# Questions about a nanobody and a DUF4440 protein

The target is a DUF4440 domain-containing protein from Bacteroidota, and the sequence used may be just one domain of it. Its site includes the stretches from Leu42 to Ile48 and from Met93 to Phe102, which combine strands and loops, along with helix residues Met52 and Thr56.

Target sequence: MSSIILNEQKILDIENQLREAMQKSDVGILDQLLHDDLLFVLSDGEVITKEMDLETHRSGNLVLEEITSSIDSVKQIGENVVVTLSSKIKGKMLEQNFEGNFRYLRVWKMFDGQLKVIAGSCVAI

Starting nanobody: QVQLVESGGALVQPGGSLRLSCAASGFTISGKSVRWYRQAPGKEREWVAGMLTIFGLISYEDSVKGRFTISRDDARNTVYLQMNSLKPEDTAVYYCNVGLLGKYWGQGTQVTVSS

Here is the predicted structure of the unmutated complex.
Amino acid sequence: MSSIILNEQKILDIENQLREAMQKSDVGILDQLLHDDLLFVLSDGEVITKEMDLETHRSGNLVLEEITSSIDSVKQIGENVVVTLSSKIKGKMLEQNFEGNFRYLRVWKMFDGQLKVIAGSCVAI
Amino acid sequence: QVQLVESGGALVQPGGSLRLSCAASGFTISGKSVRWYRQAPGKEREWVAGMLTIFGLISYEDSVKGRFTISRDDARNTVYLQMNSLKPEDTAVYYCNVGLLGKYWGQGTQVTVSS
Repeated sequence: MSSIILNEQKILDIENQLREAMQKSDVGILDQLLHDDLLFVLSDGEVITKEMDLETHRSGNLVLEEITSSIDSVKQIGENVVVTLSSKIKGKMLEQNFEGNFRYLRVWKMFDGQLKVIAGSCVAI
Repeated sequence: QVQLVESGGALVQPGGSLRLSCAASGFTISGKSVRWYRQAPGKEREWVAGMLTIFGLISYEDSVKGRFTISRDDARNTVYLQMNSLKPEDTAVYYCNVGLLGKYWGQGTQVTVSS
């Protein structure tokens, strides 16, 4: 099987798919883009799993109304791609409105021709 | 053992005041977002007040603005809700909630505002 060479446009496309799925709370697409063993560190230090993340969308406890993102860096390391990006986010968290700026780090890995997020974190900036 | 315990709920006359407390144990609230909710009989639980700490935001539901004040004492690991000028429509079980995604919930404390 030939190795797939990733480029910045492919990473832009997959990041846009993730952003759109988050904004629409599309649990089906999120399930496809997130690895089952994903761990993510939130800005307050809490660690969440894929199922916890899906449930916050499924329940409506998190609604991301606007997400504007800019990729800061992309590094391919073997089958892994490490992305950092900056996002301005407007939404509701447990019915409380918020607006904030964040720096994300996400690690994408190729599995059978499909990129999935395996790890990540975010901090407020 | 992770726990949030609300206290301070009581029966009070209209126009009165109450201060609710929410004591956390088994984890620290410092740096975490804190919120108060209430649920009246037969109604959906509704958000009342919140501190979204990482955003530096404090906000209130419209009907309680100017009457209710959320605060915290991180050294005591406790969240407060000062409720002034209480009205019968404030009658509810009040719950506190902690965490950016709201991971921790208390069991609630009953507030009844009646003549």

Residues are numbered sequentially along each chain, without an antibody numbering scheme. Every structure and every shift in binding here comes from computation, not measurement. Each round makes its swaps in the running best, initially the starting nanobody, and is judged against it.

## CDR3 and CDR2 on the target's hydrophobic surface

Honestly, is L101S/Y104K bad news for predicted binding? Yes, it suffers. The binder's Leu101 rests against the target's Leu42, Thr56 and Met93, while its Tyr104 only grazes Glu46. The variant cannot be placed reliably, so its contacts are unknown. A small, polar serine plausibly covers that greasy patch poorly, though the lysine may also matter.

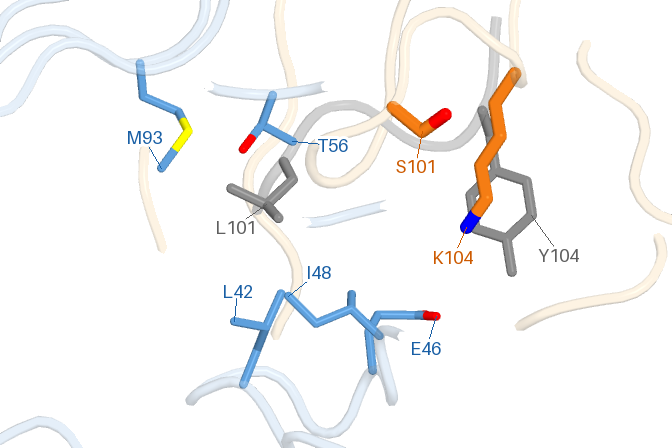
L101S/Y104K is laid onto the earlier pose, with old side chains in gray, new ones in orange, and target residues including Leu42, Thr56 and Met93 in blue. Only one of the repeated predictions is pictured each time, with dashes for its possible hydrogen bonds; the description keeps to bonds found in a majority of the models.

Is G50S/L52I expected to keep, gain or lose binding? It is likely to lose some. The binder's Gly50 brushes the target's Gln96, and its Leu52 lies against the same residue. No dependable pose emerges after the swaps. A side chain at 50 or an earlier branch at 52 might crowd this spot.

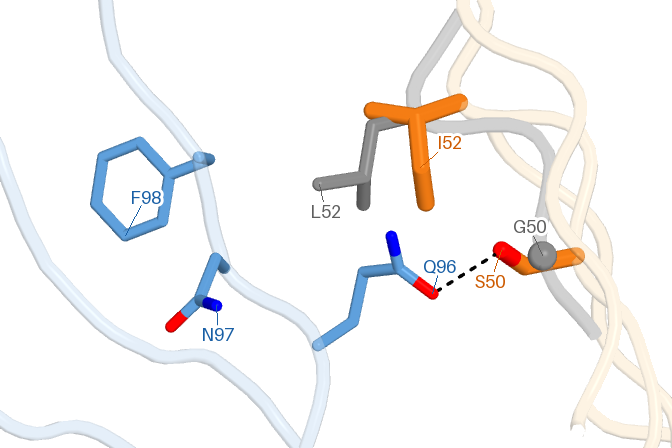
G50S/L52I is shown with the target's Gln96, Asn97 and Phe98.

Does G50L/G102V model as a better, worse or equivalent binder? Worse. The binder's Gly50 and Gly102 lightly touch the target's Gln96 and Leu94, respectively, and the variant's placement is uncertain. Glycine fits tight spaces and allows unusual backbone angles, so either replacement could be disruptive.

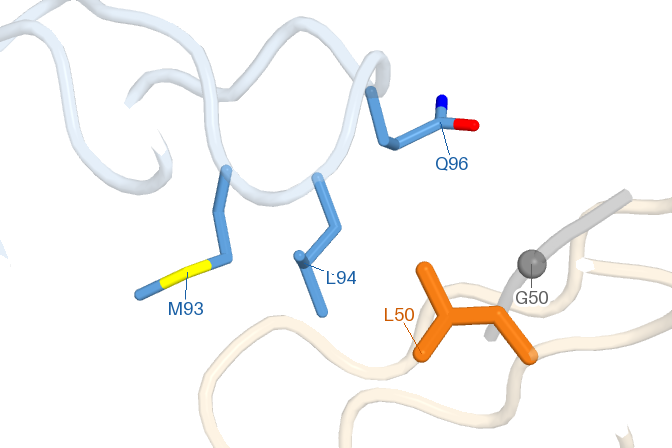
G50L is shown with the target's Met93, Leu94 and Gln96.

Does L52G/L57T spell trouble for predicted binding? No, it is neutral news. The binder's Gly52 only skims the target's Gln96, and Thr57 loses leucine's faint contact with Gln96 and Asn97. Among other shifts, the binder's Arg35 leaves Leu94 and hydrogen bonds to Gln96 in place of Ser59, which may compensate. The starting nanobody remains the running best.

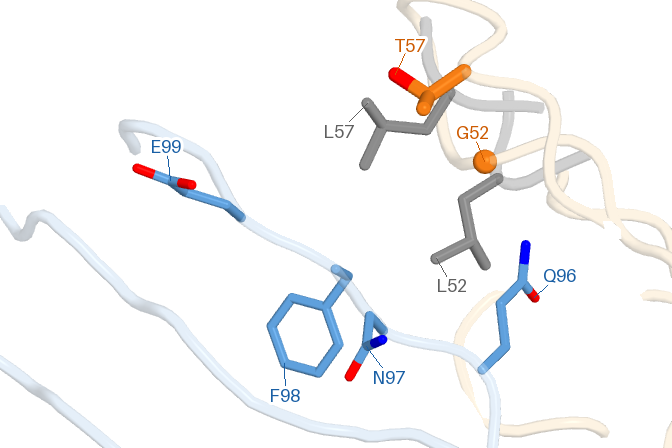
L52G/L57T is shown with the target's Gln96 through Glu99.

What is G31S/L101I expected to do to binding? Probably keep it. The binder's Ser31 grazes the target's Asp44, as glycine does. Its Ile101 preserves leucine's contacts and adds Ile48, consistent with a patch that accepts either hydrophobic shape. A few contacts fade elsewhere, including the binder's Trp47 backbone hydrogen bond to Glu95, and neither swap is kept.

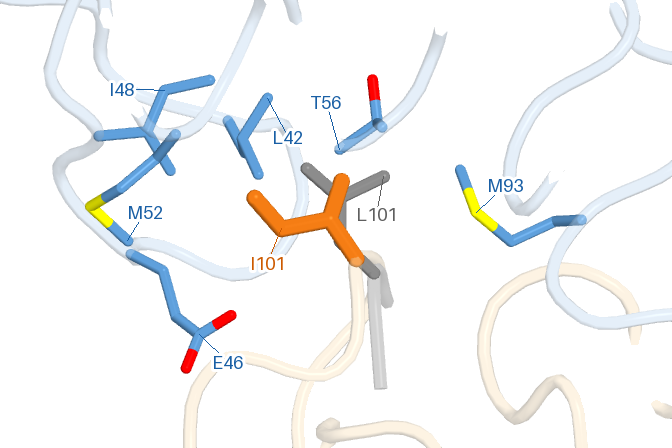
L101I is shown with target residues including Leu42, Ile48, Thr56 and Met93.

How does F55I/K103R rate in the predictions? As a better binder, and it becomes the running best. The binder's Ile55 retains the target's Phe102 but gives up phenylalanine's contacts with Phe98 and Gly100. Its Arg103 keeps the salt bridge to Glu46 and also reaches Met52, while Lys32 loses its own bridge to Glu46. Arginine's longer reach may help, but the swaps cannot be credited separately.

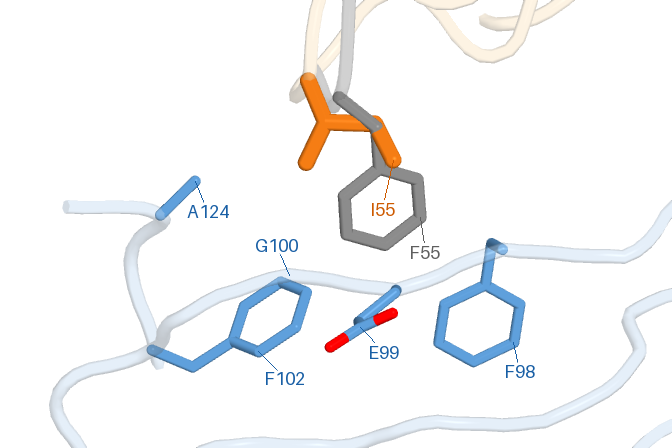
F55I is shown with target residues including Phe98, Gly100 and Phe102.

## Around the target's Phe98 and Asp44

Is L52I/L57F a setback for modelled binding? Yes, it drops. In the running best, both binder leucines lean on the target's Phe98. Their replacements keep that contact, with Ile52 adding Gln96 and Phe57 adding Asn97, so the contacts do not explain the loss. Isoleucine at 52 has now appeared in two losing pairs.

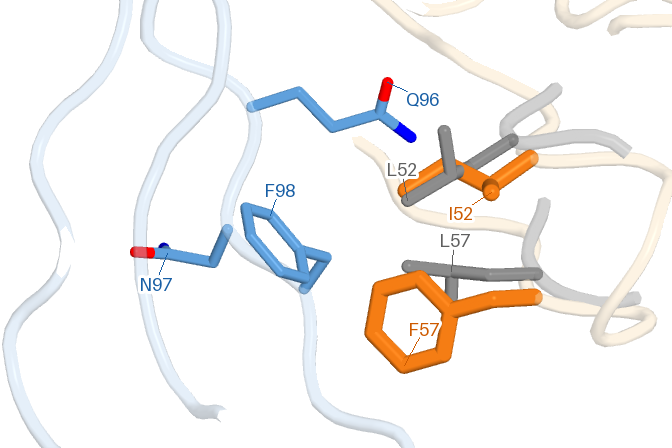
L52I/L57F is shown with the target's Gln96, Asn97 and Phe98.

Should we expect I55F/G102M to hold, gain or lose binding? It is likely to lose a great deal. The binder's Ile55 sits against the target's Phe102 and its Gly102 brushes Leu94, but the variant has no trustworthy pose. Since Phe55 is compatible with a defined pose in the starting nanobody, suspicion leans toward methionine replacing the glycine.

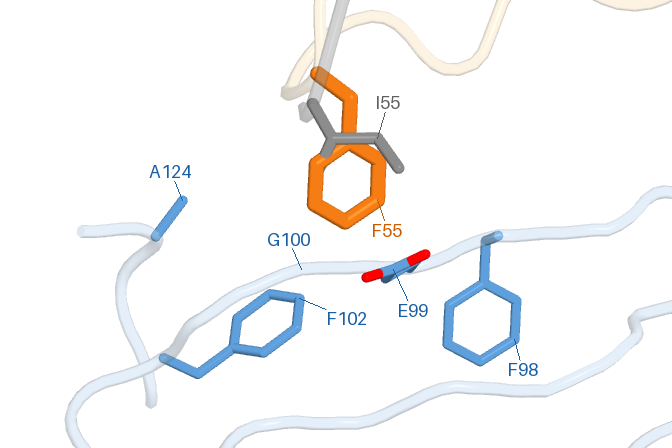
I55F is shown with target residues including Phe98 and Phe102.

Is G50D/L100Y predicted to be better, worse or equivalent? Much worse. The binder's Gly50 makes a backbone hydrogen bond to the target's Gln96, while its Leu100 nestles against Leu42 and Asp44 and hydrogen bonds to the latter through its backbone. The variant's position is unresolved. A buried charge at 50 or a bulky ring at 100 could be responsible, and every replacement of Gly50 so far accompanies a predicted loss.

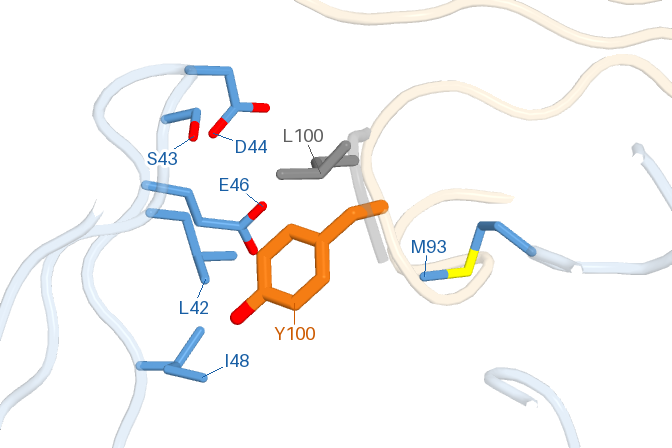
L100Y is laid onto the earlier pose, near target residues including Leu42, Ser43 and Asp44.

Frankly, does K32Y/L57V hurt predicted binding? Yes, it does. The binder's Tyr32 grazes the target's Asp44 just as lysine does, but has no positive charge to complement it. The shorter Val57 loses leucine's hold on Phe98. Either change could contribute, despite new contacts from the binder's Arg35 and Leu52 to Gln96.

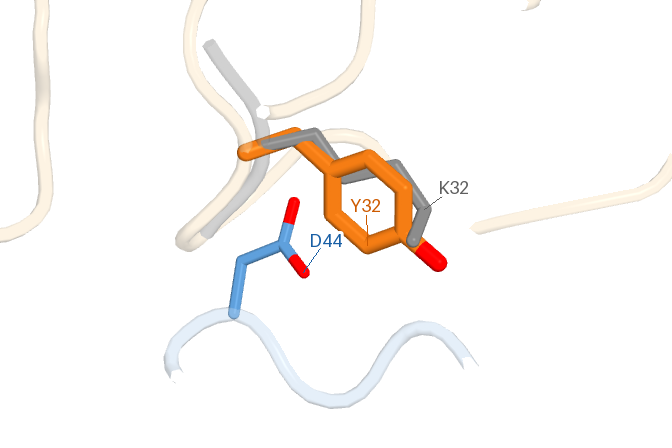
K32Y is shown with the target's Asp44.

Which way is binding expected to go with V34A/I55F? Down. The binder's position 34 has no lasting target contact with either side chain. Its Phe55 spreads beyond the target's Phe102 to Phe98, Glu99 and Gly100, but its Ile54 loses Ser43 and Asp44, and Leu57 loses Phe98. The ring may displace its neighbors, although alanine could also alter the nanobody's core.

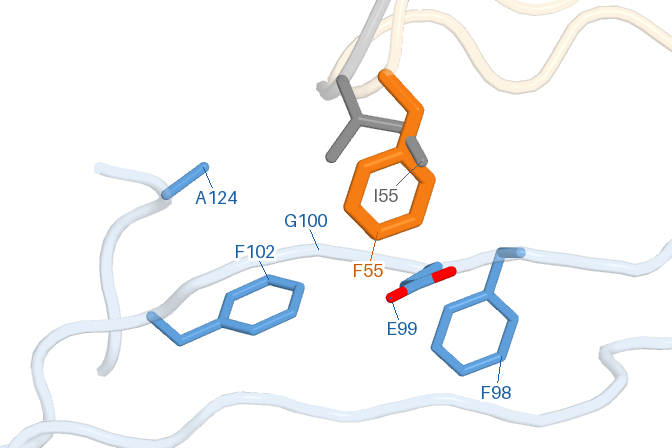
I55F is shown with the target's Phe98, Glu99, Gly100 and Phe102.

What is the computed verdict on I54A/L100I? A better binder, and the new running best. The binder's Ala54 gives up isoleucine's packing against the target's Ser43, Asp44 and Phe102, merely brushing Ser43 and Ala124. Its Ile100 keeps Leu42 and Asp44 and adds Ser43, though the backbone hydrogen bond goes. Trimming one side chain may let the other settle against this loop, and the binder's Leu52 also regains Gln96.

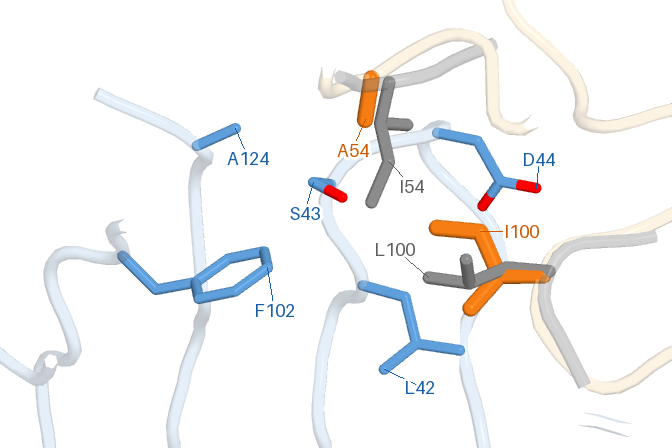
I54A/L100I is shown with the target's Leu42, Ser43, Asp44, Phe102 and Ala124.

## CDR1, CDR2 and the target's Gln96

Is T53E/S59N unwelcome news for predicted binding? No, good news: it rises, and this becomes the running best. The binder's position 53 makes no stable target contact before or after. Its Asn59 keeps serine's hydrogen bond to the target's Gln96 and adds one to the Asn97 backbone, a plausible benefit of the longer amide, though Glu53 may act indirectly. The binder's Arg35 also settles against Gln96, while Lys32 loses a salt bridge with Asp44.

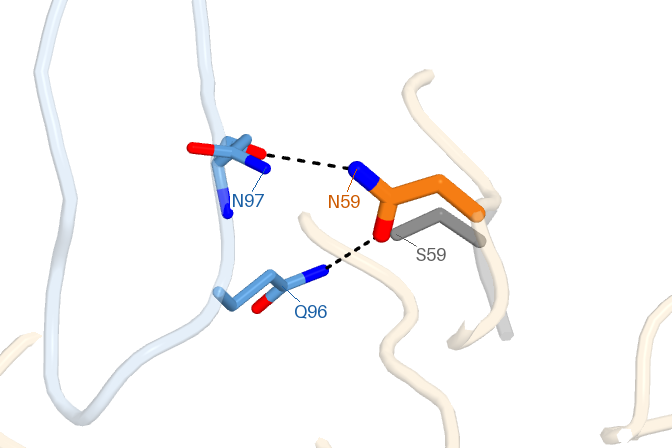
S59N is shown with the target's Gln96 and Asn97.

Would G31M/S33T be expected to keep, gain or lose binding? Likely to keep it. The binder's Met31 only skims the target's Asp44, like glycine, and Thr33 adds faint contact with Asp44 and Gln96 where serine has no steady partner. The binder's Arg35 gains Met93 as Gly50 loses its hydrogen bond to Gln96, perhaps an even trade. The running best stands.

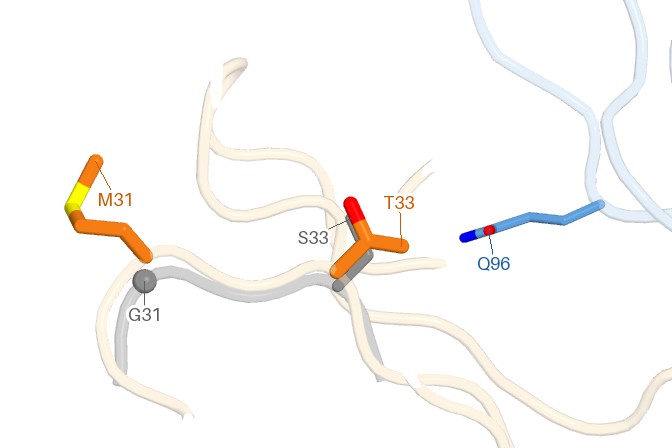
G31M/S33T is shown with the target's Gln96.

Does R35K/N97Y come out better, worse or level in the modelling? Far worse. The binder's Arg35 both hydrogen bonds to and lies against the target's Gln96, whereas Lys35 bonds to the Met93 backbone instead. The binder's own position 97 goes from grazing Leu94 to pressing on it. Meanwhile its Arg103 loses Glu46 and Met52. Giving up both arginines' interactions may outweigh the new hydrophobic contacts, though which swap is responsible is unclear.

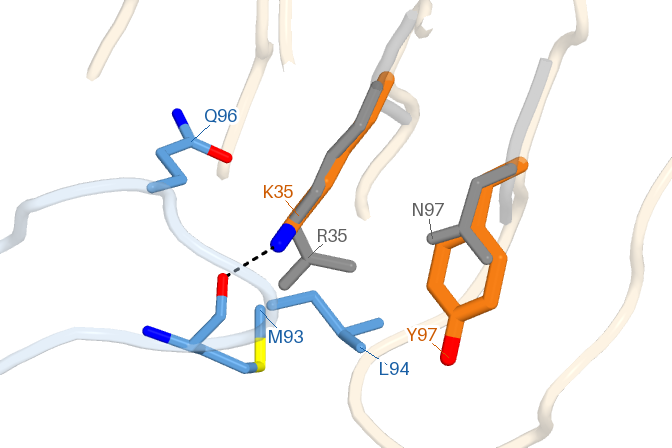
R35K/N97Y is shown with the target's Met93, Leu94 and Gln96.

Is S33T/G56D a problem for modelled binding? No, it is about unchanged, and the swaps are not kept. The binder's Thr33 again brushes the target's Asp44 and Gln96, and position 56 stays out of steady contact, which may be why a charge is tolerated there. The binder's Arg35 gains Met93, while Gly50 and Leu52 lose their holds on Gln96, and Ile100 loses Ser43.

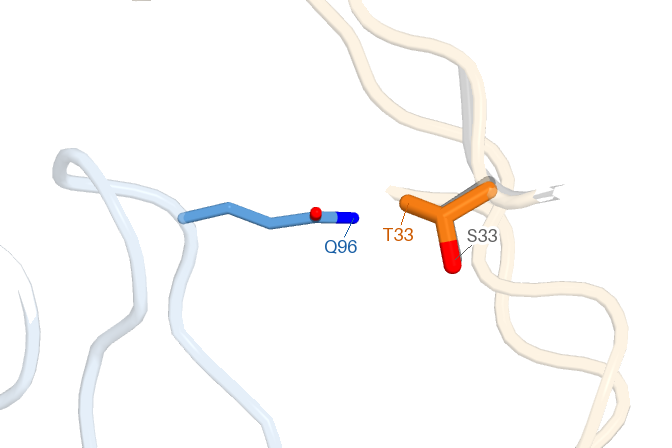
S33T is shown with the target's Gln96.

What is the outlook for binding with S33T/V34A? It is predicted to hold, leaving the running best in place. The binder's Ala34, like valine, makes no lasting target contact. Thr33 and the surrounding shifts repeat the previous round, except that the binder's Ala54 also meets the target's Ser43. Alanine's apparent harmlessness here points toward Phe55 as the cause of the earlier V34A/I55F loss, although the backgrounds differ.

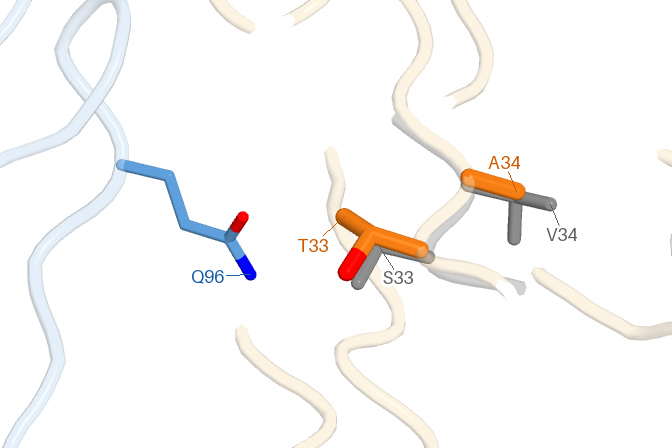
S33T/V34A is shown with the target's Gln96.

Is S30G/S33T predicted to be a better, worse or equivalent binder? Equivalent, so it is not carried forward. The binder's position 30 has no steady contact either way, and Thr33 just grazes the target's Asp44. Its Lys32 gains a hydrogen bond to the Asp44 backbone, and Arg35 again gains Met93 as Gly50 loses its bond to Gln96. These exchanges seem to balance.

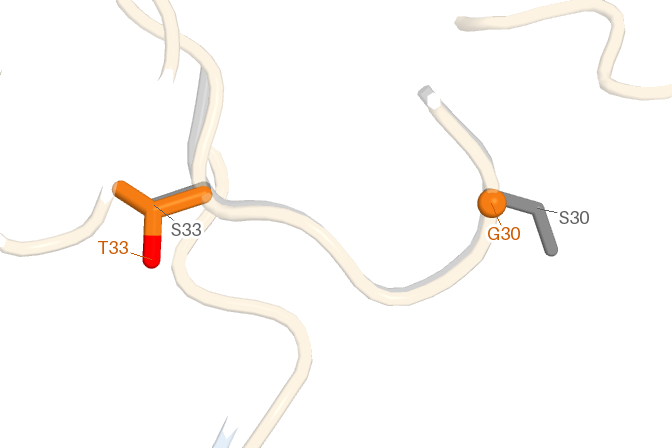
S30G/S33T is shown with no target residue close enough to be drawn.

## The whole interface

The best design overall carries F55I/K103R, I54A/L100I and T53E/S59N. It is predicted to bind far better than the starting nanobody, and its interface is modelled with confidence.

Final nanobody: QVQLVESGGALVQPGGSLRLSCAASGFTISGKSVRWYRQAPGKEREWVAGMLEAIGLINYEDSVKGRFTISRDDARNTVYLQMNSLKPEDTAVYYCNVGILGRYWGQGTQVTVSS

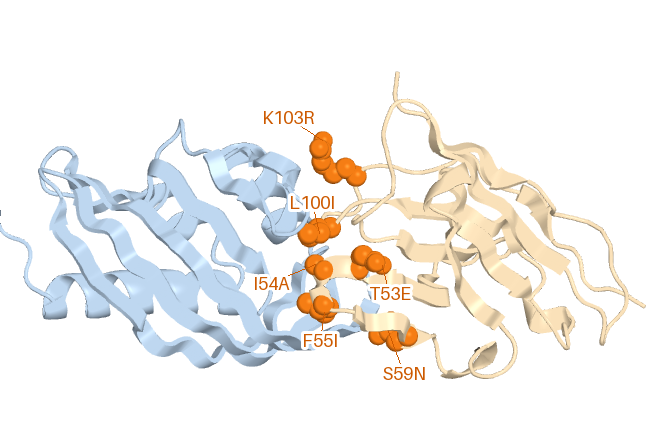
The final complex shows the target in pale blue and the binder in pale orange, with side chains that differ from the start as orange spheres.

So what does this target want from a binder? The predictions favor polar partners around the target's Gln96, which takes hydrogen bonds from the binder's Arg35, Asn59 and Gly50 backbone. Asn59 also bonds to the target's Asn97 backbone. From the binder's framework, Tyr37 bonds to the Leu94 backbone and Trp47 rests against Glu95 and Gln96.

They also favor medium-sized aliphatic side chains on the hydrophobic patches. The binder's Leu52 and Leu57 meet the target's Phe98, Ile55 meets Phe102, Ile100 covers Leu42 through Asp44, and Leu101 lies on Leu42 and Ile48, where isoleucine also appears acceptable. A small residue at binder position 54 goes well with Ile100, and arginine at 103 suits the target's acidic Glu46 while reaching Met52.

The predictions argue against replacing the binder's Gly50 or Gly102, against aromatic rings at 55, 57 or 100, and against isoleucine at 52, serine at 101 or the R35K/N97Y pair. The swaps tried at 30, 31, 33 and 56 make little predicted difference. Because all swaps come in pairs, these single-position preferences remain inferences, and extra contacts alone are a poor guide to predicted binding.